# Side-chain changes in a nanobody designed against a DUF1905 protein

The target is a DUF1905 domain-containing protein from Micrococcaceae. Its site spans strands, loops and helical segments, mixing aromatic side chains with polar and charged ones.

Target sequence: MSESYEFRAPLWLYPGESAWHFITLPVDIADEIREESAGFRRGFGSVKVTADIAGHQWQTSIFPDTGSGSYLLPVKRAVRAAARIAAGDDVDVRLVVITT

Starting binder, a 120-residue nanobody: EVQLVESGGGVVQPGGSLRLSCAASGFTSSIIWMSWVRQAPGKGPEWVSSILPPRNSKLYADSVKGRFTISRDNSKNTLYLQMNSLRPEDTALYYCAKEDVSDDGDKTYSSQGTLVTVSS

Predicted complex (target, then binder):
Amino acid sequence: MSESYEFRAPLWLYPGESAWHFITLPVDIADEIREESAGFRRGFGSVKVTADIAGHQWQTSIFPDTGSGSYLLPVKRAVRAAARIAAGDDVDVRLVVITT
Amino acid sequence: EVQLVESGGGVVQPGGSLRLSCAASGFTSSIIWMSWVRQAPGKGPEWVSSILPPRNSKLYADSVKGRFTISRDNSKNTLYLQMNSLRPEDTALYYCAKEDVSDDGDKTYSSQGTLVTVSS
């Protein structure tokens, strides 16, 4: 049964041609997700999640990041616009791991 | 149309080496997380290795660390897996997978696979 993970973290801009935006999960949240998803990671290293920011839900993947020891959550332009967030903002996030 | 085409599989003795390639085409340019996955006969899929472009993070399953090396040639949009010191338990269908994390979409693609057999 999937757990709900809640945290607050800054949205940051990856410099580059595509202007990607990410949120780095707090390490303690990442550790819990690694434990929950251990059986599911046999398929891929990423973890599929339902993410919620300011009531806007979407499905995506979070990606391991060795630099932080955590996961990166990509935040699409449509979500940023709907939630009215920008790079540098602290963002409240809720994630639910997708087990199927 | 996005296509992933892998090659480089075959039969090799224990301790031998193989290099797998996965060429991607039809992408519109994005930050792309690419992975190698293997599936041994009668088993579920097992993640092997991934590379994430924003920081060039290279990740490996514990079972392959020190023996396998993932790399990417961005100019050819090709992912590689160098497999050294191969063991019989590495026998599996190996395929590549790509997650497109661009602002325009969040899509997962996978190839059909290439068989690696390690036996004496």
């Amino acid at each position: 049964m999937s757990e709900s993970y809640e945290f607050r973290a800054p949205l940051w801009l990856y410099p580059g041609e595509s202007a990607w935006h990410f949120i780095t999960l707090p390490v303690d949240i990442a550790d819990e997700i690694r434990e929950e998803s251990a059986g599911f990671r046999r398929g891929f290293g990423s973890v599929k999640v339902t993410a919620d920011i300011a009531g806007h839900q979407w499905q995506t993947s979070i990606f391991p990041d060795t630099g932080s020891g955590s996961y990166l959550l990509p935040v699409k332009r449509a979500v940023r616009a709907a939630a009215r967030i920008a790079a540098g903002d602290d963002v409240d996030v809720r994630l639910v791991v997708i087990t199927t | 149309e996005v296509q992933l085409v892998e090659s480089g599989g075959g039969v090799v003795q224990p301790g031998g080496s193989l290099r797998l390639s996965c060429a991607a085409s039809g992408f519109t340019s994005s930050i792309i997380w690419m992975s190698w996955v293997r599936q041994a006969p009668g088993k579920g899929p097992e993640w092997v290795s991934s590379i994430l472009p924003p920081r060039n993070s290279k990740l490996y399953a514990d079972s392959v660390k020190g023996r396998f090396t993932i790399s990417r040639d961005n100019s050819k949009n090709t992912l590689y897996l160098q497999m050294n010191s191969l063991r019989p338990e590495d026998t599996a269908l190996y395929y590549c997978a790509k997650e497109d994390v661009s602002d325009d979409g969040d899509k997962t693609y996978s190839s059909q696979g290439t068989l690696v057999t390690v036996s004496s």

Numbering is sequential along each chain, with no antibody scheme, and residues belong to the binder unless labelled as the target's. All structures and binding effects are computed estimates that experiments would have to confirm.

## Trial 1: Lys58 to Tyr and Asp103 to Gln

Relative to the starting design, these changes weaken the predicted association and are dropped. Lys58 only grazes target Thr66, whereas Asp103 hydrogen-bonds to the backbone of target Arg77 and forms a salt bridge with target Arg80. Losing that negative charge may matter, but the variant cannot be placed reliably on the target.

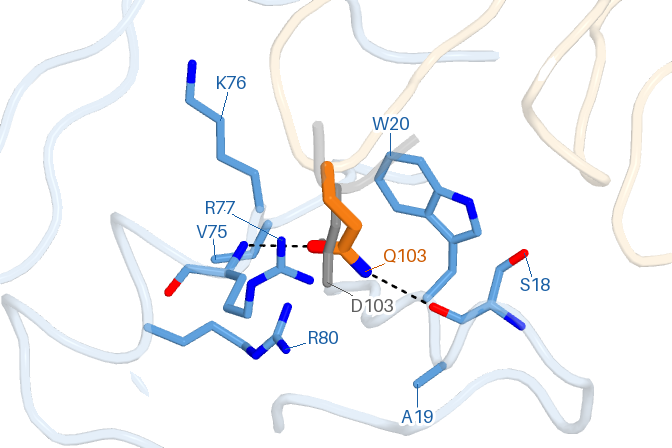
Asp103 to Gln, with the old side chain in gray, the new one in orange and target residues, including Lys76, Arg77 and Arg80, in blue. Here and below, any dashes link polar atoms that lie close in one sampled model; the text counts only contacts that most of the models share.

## Trial 2: Pro53 to Val

With Pro53 changed to Val, the binder is a stronger predicted hit and becomes the best design so far. Proline brushes target Tyr14, and valine has no stable contact. Elsewhere, Ser35 gains a hydrogen bond to the backbone of target Phe44, and Glu99 a salt bridge with target Lys48. Removing the rigid proline may let the binder settle differently.

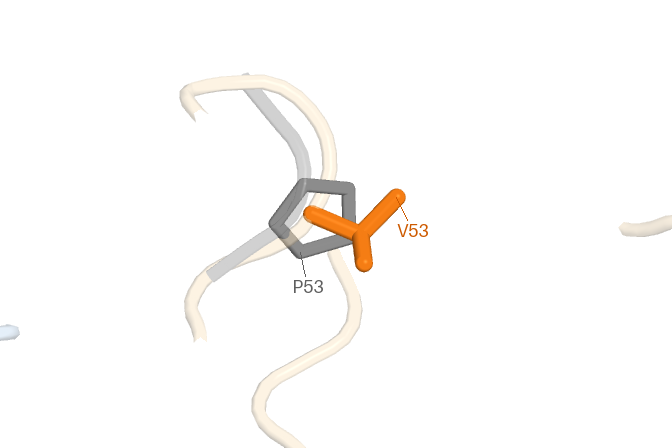
Pro53 to Val, with no target residue near enough to draw.

## Trial 3: Trp33 to Gly and Pro54 to Val

The predicted consequence for complex formation is a loss, and the pair is discarded. Trp33 lies against target Phe44, Gly45, Ser46, Phe63 and Pro64, and glycine keeps none of these contacts. Val54 loses proline's backbone hydrogen bond to target Tyr14 but reaches target Trp20, Phe22 and Leu72, which apparently cannot offset the missing ring.

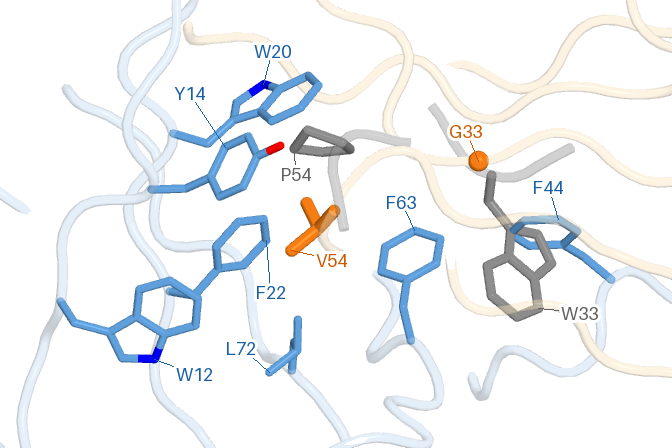
Trp33 to Gly and Pro54 to Val, with target Tyr14, Trp20, Phe44 and Phe63.

## Trial 4: Ser35 to Arg and Arg55 to Lys

The computed verdict on this pair is a large loss, so neither is kept. Beforehand, Ser35 sits against target Phe44 and Arg55 forms a salt bridge with target Asp65; afterwards, the binder's position is uncertain. A bulky, charged arginine plausibly fits poorly beside the phenyl ring, although the two effects cannot be separated.

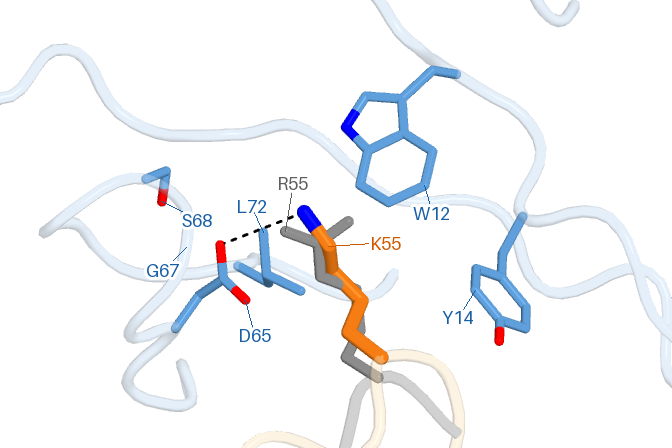
Arg55 to Lys, with target Trp12, Tyr14, Asp65 and Leu72.

## Trial 5: Ile31 to Val

Given Ile31 to Val, the variant is expected to roughly equal the best design so far in binding. Both side chains touch target Trp20 and Phe22, and valine also meets target Phe63. Either branched hydrocarbon seems adequate against these rings, and Ile31 stays.

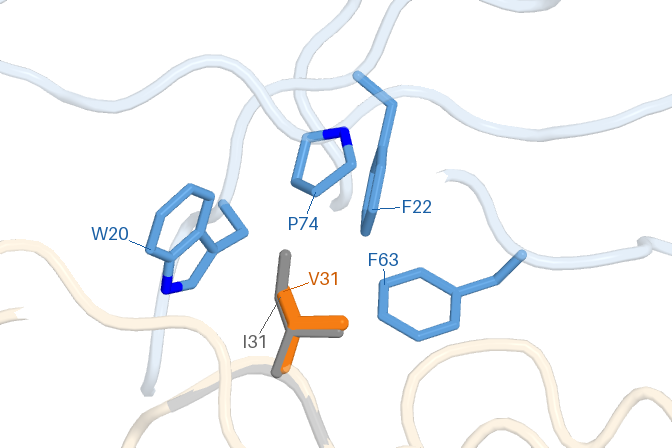
Ile31 to Val, with target Trp20, Phe22, Phe63 and Pro74.

## Trial 6: Trp33 to Phe and Pro54 to Val

The modelled interaction benefits from these changes, and both are carried forward. Phe33 covers the same target residues as tryptophan, without its hydrogen bond to target Phe44, while Val54 preserves proline's contacts with target Tyr14. This variant differs from that of trial 3 only at position 33, so phenylalanine is favored over glycine, probably for its packing. Each change's share of the present gain is unresolved.

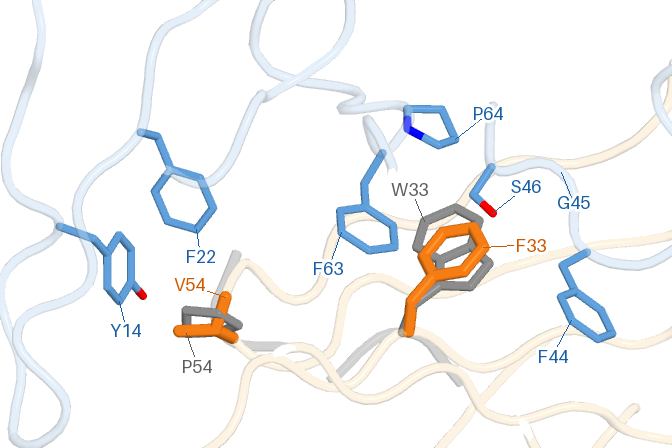
Trp33 to Phe and Pro54 to Val, with target Tyr14, Phe44, Phe63 and Pro64.

## Trial 7: Ser30 to Asn and Ser35 to Val

Relative to the best design so far, this pair strengthens the predicted association and is retained. Ser30 hardly reaches target Trp20, whereas Asn30 hydrogen-bonds to target Ser18. Val35 stays against target Phe44 but gives up serine's hydrogen bond. Ile32 also replaces Ile31 against target Trp20 and Phe22, so a shift of the loop may contribute.

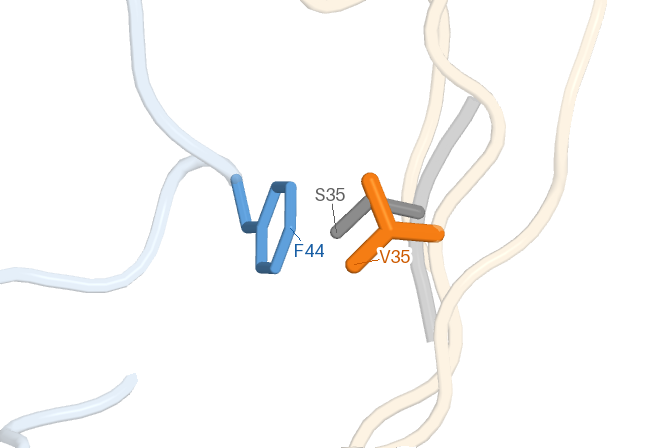
Ser35 to Val, beside target Phe44.

## Trial 8: Ile31 to Val and Val54 to Tyr

The binder with both changes is a weaker predicted hit and is set aside. Residue 31 only skims target Trp20 in either form. Tyr54 keeps valine's contacts with target Tyr14 and Leu72 but trades target Phe22 for Trp12. The larger ring may displace its neighbors, since Arg55 and Ser57 lose their polar links to target Asp65.

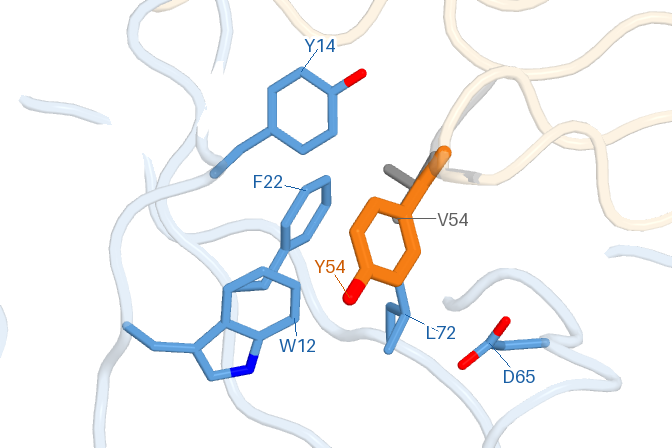
Val54 to Tyr, with target Trp12, Tyr14, Phe22, Asp65 and Leu72.

## Trial 9: Ile32 to Leu and Asp106 to Tyr

For complex formation, these changes bring a predicted loss and are not adopted. Leu32 meets target Trp20, Phe22 and Phe63, as isoleucine does. Tyr106 rests on target Thr60 and hydrogen-bonds to target Ser61, but forfeits aspartate's hydrogen bond to target Thr60 and salt bridge with target Lys76. Either the lost charge or leucine's different branching could be responsible.

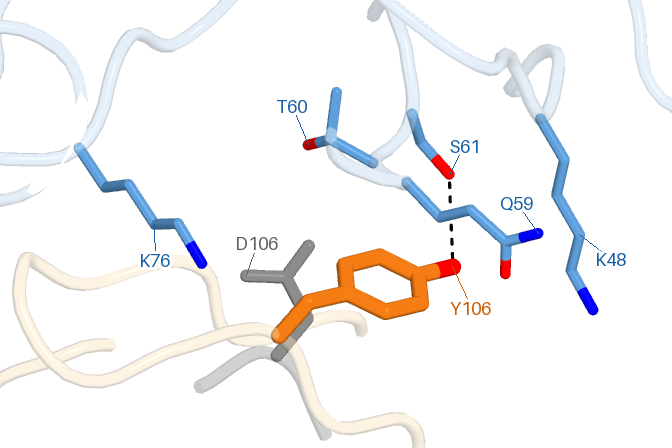
Asp106 to Tyr, with target Thr60, Ser61 and Lys76.

## Trial 10: Ile32 to Val and Val35 to Ile

The computed verdict is a loss, leaving Ile32 and Val35 in place. The shorter Val32 has no lasting hold on target Trp20, Phe22 or Phe63, and Ile31 moves onto the first two. Ile35, like valine, contacts target Phe44. Poorer packing at position 32 is a plausible cause, though added bulk at 35 may also count.

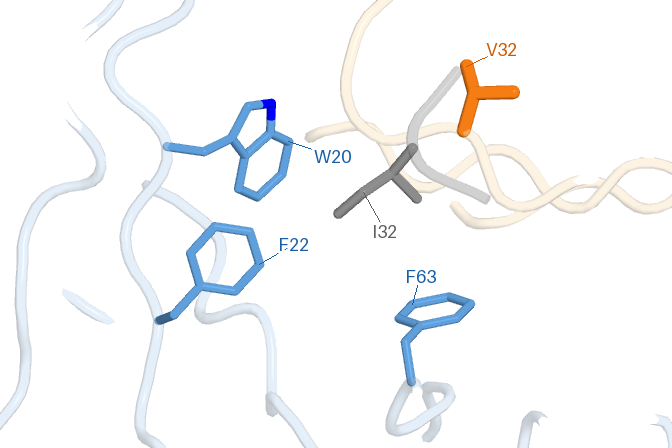
Ile32 to Val, with target Trp20, Phe22 and Phe63.

## Trial 11: Phe33 to Ser and Lys58 to Tyr

Given these changes, the variant is expected to bind less well than the best design so far, and it is dropped. Ser33 retains target Phe63 but loses target Gly45, Ser46 and Pro64, while Tyr58 loses only a marginal contact with target Thr66. As with glycine, a small residue at 33 seems to leave this surface poorly covered, although Tyr58 may share the blame.

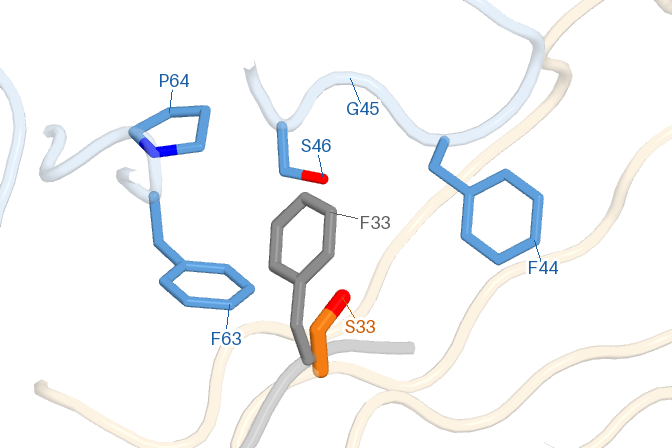
Phe33 to Ser, with target Gly45, Ser46, Phe63 and Pro64.

## Trial 12: Thr28 to Ile and Val35 to Ser

The modelled interaction is essentially unaffected by this pair, which is not kept. Residue 28 has no persistent contact in either form. Ser35 still touches target Phe44 and restores the hydrogen bond to its backbone, suggesting that a small polar residue serves about as well here as a small nonpolar one.

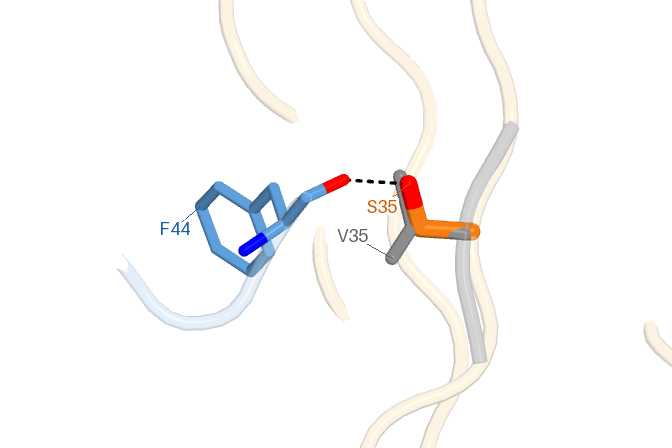
Val35 to Ser, beside target Phe44.

## Trial 13: Ser57 to His

Relative to the best design so far, Ser57 to His greatly weakens the predicted association and is rejected. Serine hydrogen-bonds to target Asp65 and Thr66, and histidine keeps only the first bond. Val54 also leaves target Leu72, and Val101 loses its backbone hydrogen bond to target Trp20. The ring is probably too large for a spot that suits a compact hydroxyl.

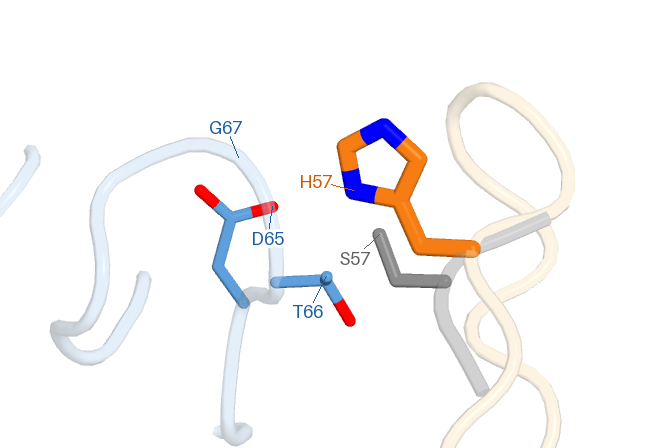
Ser57 to His, with target Asp65, Thr66 and Gly67.

## Trial 14: Arg55 to Tyr

With Arg55 changed to Tyr, the binder is a weaker predicted hit, so arginine remains. Tyrosine exchanges the salt bridge with target Asp65 for packing against target Trp12, Tyr14 and Leu72, while Leu52, Val53 and Val54 each lose a contact. A polar partner for the aspartate appears more useful than extra aromatic surface.

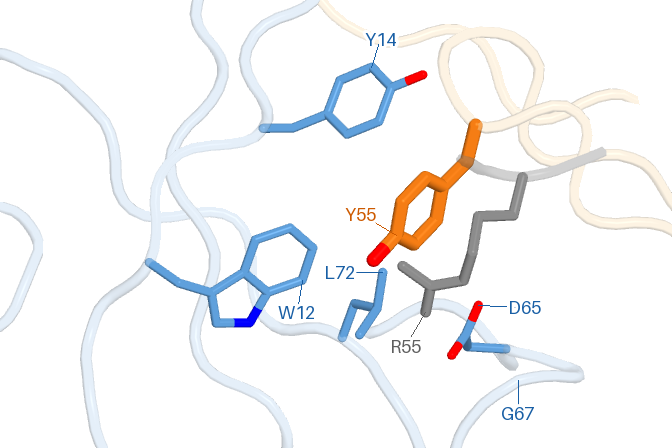
Arg55 to Tyr, with target Trp12, Tyr14, Asp65 and Leu72.

## Trial 15: Ile32 to Met and Asp103 to Trp

The predicted consequence for complex formation is a large loss, and both changes are discarded. Met32 keeps isoleucine's aromatic partners. Trp103 abandons aspartate's salt bridge and hydrogen bond with target Arg77 and lies instead against target Lys48, Gln59 and Thr60. Together with trial 1, this suggests that an acid suits position 103, though neither trial isolates it.

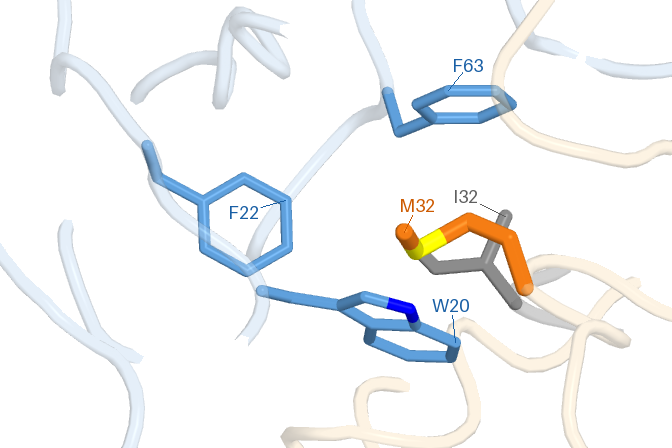
Ile32 to Met, with target Trp20, Phe22 and Phe63.

## Trial 16: Asp100 to Ser

The computed verdict on Asp100 to Ser is a gain, and the change is carried forward. Neither side chain touches the target consistently, so the contacts do not explain the result. An effect on the loop's shape or charge is possible.

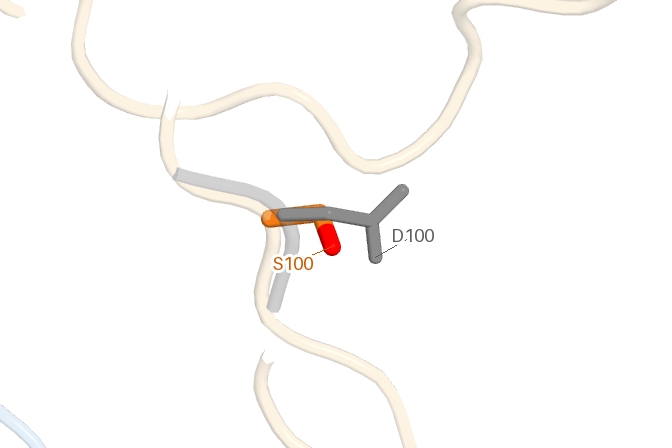
Asp100 to Ser, with no target residue close enough to show.

## Trial 17: Asn56 to Asp

Given Asn56 to Asp, the variant is expected to bind about as well as the best design so far. Neither residue engages the target steadily, which may be why the added charge matters little. Asn56 is retained.

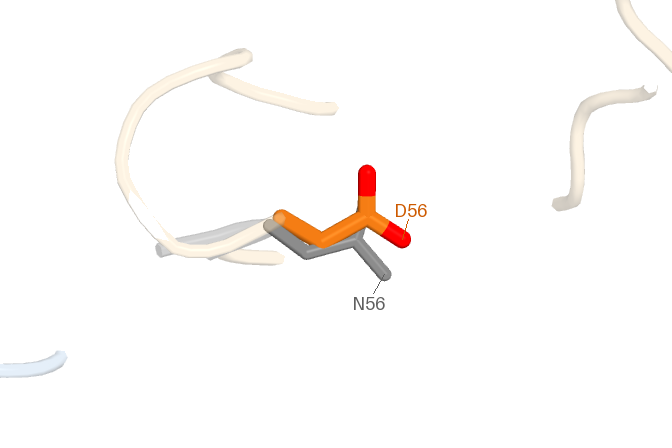
Asn56 to Asp, with no target residue within drawing range.

## Trial 18: Arg55 to Asn

The modelled interaction is largely unaffected by Arg55 to Asn, and arginine stays. Asparagine replaces the salt bridge to target Asp65 with a hydrogen bond. Set beside the tyrosine result, this suggests that the polar link matters more than a positive charge.

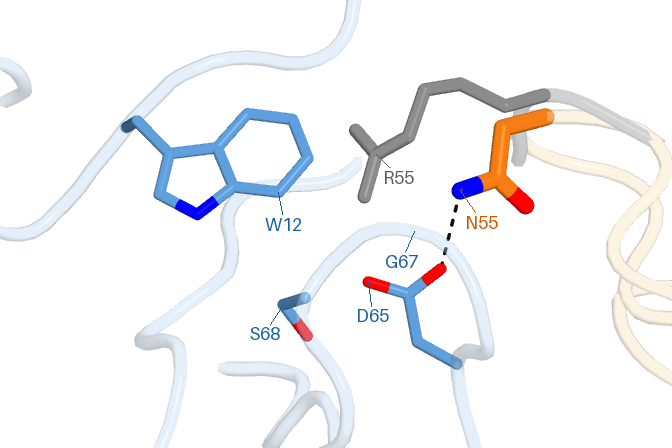
Arg55 to Asn, with target Trp12, Asp65, Gly67 and Ser68.

## Trial 19: Val53 to Ala and Asp106 to Gly

Relative to the best design so far, these changes weaken the predicted association and are dropped. Ala53 still touches target Trp20, but Gly106 loses aspartate's hydrogen bond to target Thr60, and Ser57 loses one to target Thr66. The missing bonds, alanine's smaller surface or glycine's flexibility could each contribute.

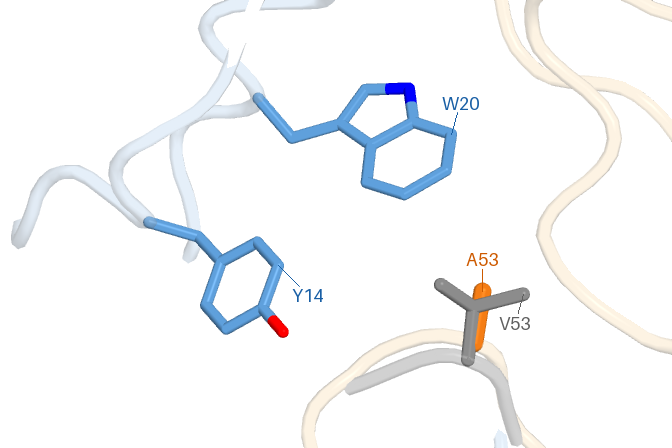
Val53 to Ala, with target Tyr14 and Trp20.

## The final design and what the target favors

The best design overall comes from trial 16 and combines Asn30, Phe33, Val35, Val53, Val54 and Ser100. It is predicted to bind far better than the starting design, and its interface is modelled with confidence.

Final sequence: EVQLVESGGGVVQPGGSLRLSCAASGFTSNIIFMVWVRQAPGKGPEWVSSILVVRNSKLYADSVKGRFTISRDNSKNTLYLQMNSLRPEDTALYYCAKESVSDDGDKTYSSQGTLVTVSS

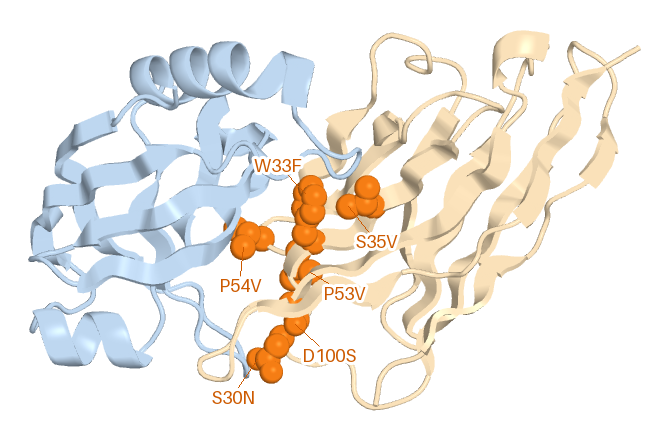
The whole final complex, with the target in pale blue, the binder in pale orange and side chains that differ from the start as orange spheres.

The predictions favor a hydrophobic core fitted to the target's aromatic rings. Phe33 covers target Phe63 and Pro64, while Ile32 meets target Trp20, Phe22 and Phe63. Leu52, Val53 and Val54 extend this aliphatic surface toward target Tyr14 and Leu72. Target Phe44 is surrounded by residues including Val37, Trp47, Ala97 and a small side chain at 35, where valine and serine both appear acceptable.

Around the core, the predictions favor specific polar partners: a compact Ser57 for target Thr66, arginine or asparagine at 55 for target Asp65 and, on evidence from paired changes, Asn30, Asp103 and Asp106 for target Ser18, Arg77 and Thr60, respectively. Valine is preferred over proline at 53 and serine over aspartate at 100, apparently for indirect reasons.

The clearest changes to avoid are histidine at 57 and tyrosine at 55. Paired changes also argue against small residues at 33, larger ones at 35 or 54, and replacing Ile32 or the acids at 103 and 106. In these predictions, extra bulk tends not to pay when it costs an existing polar contact.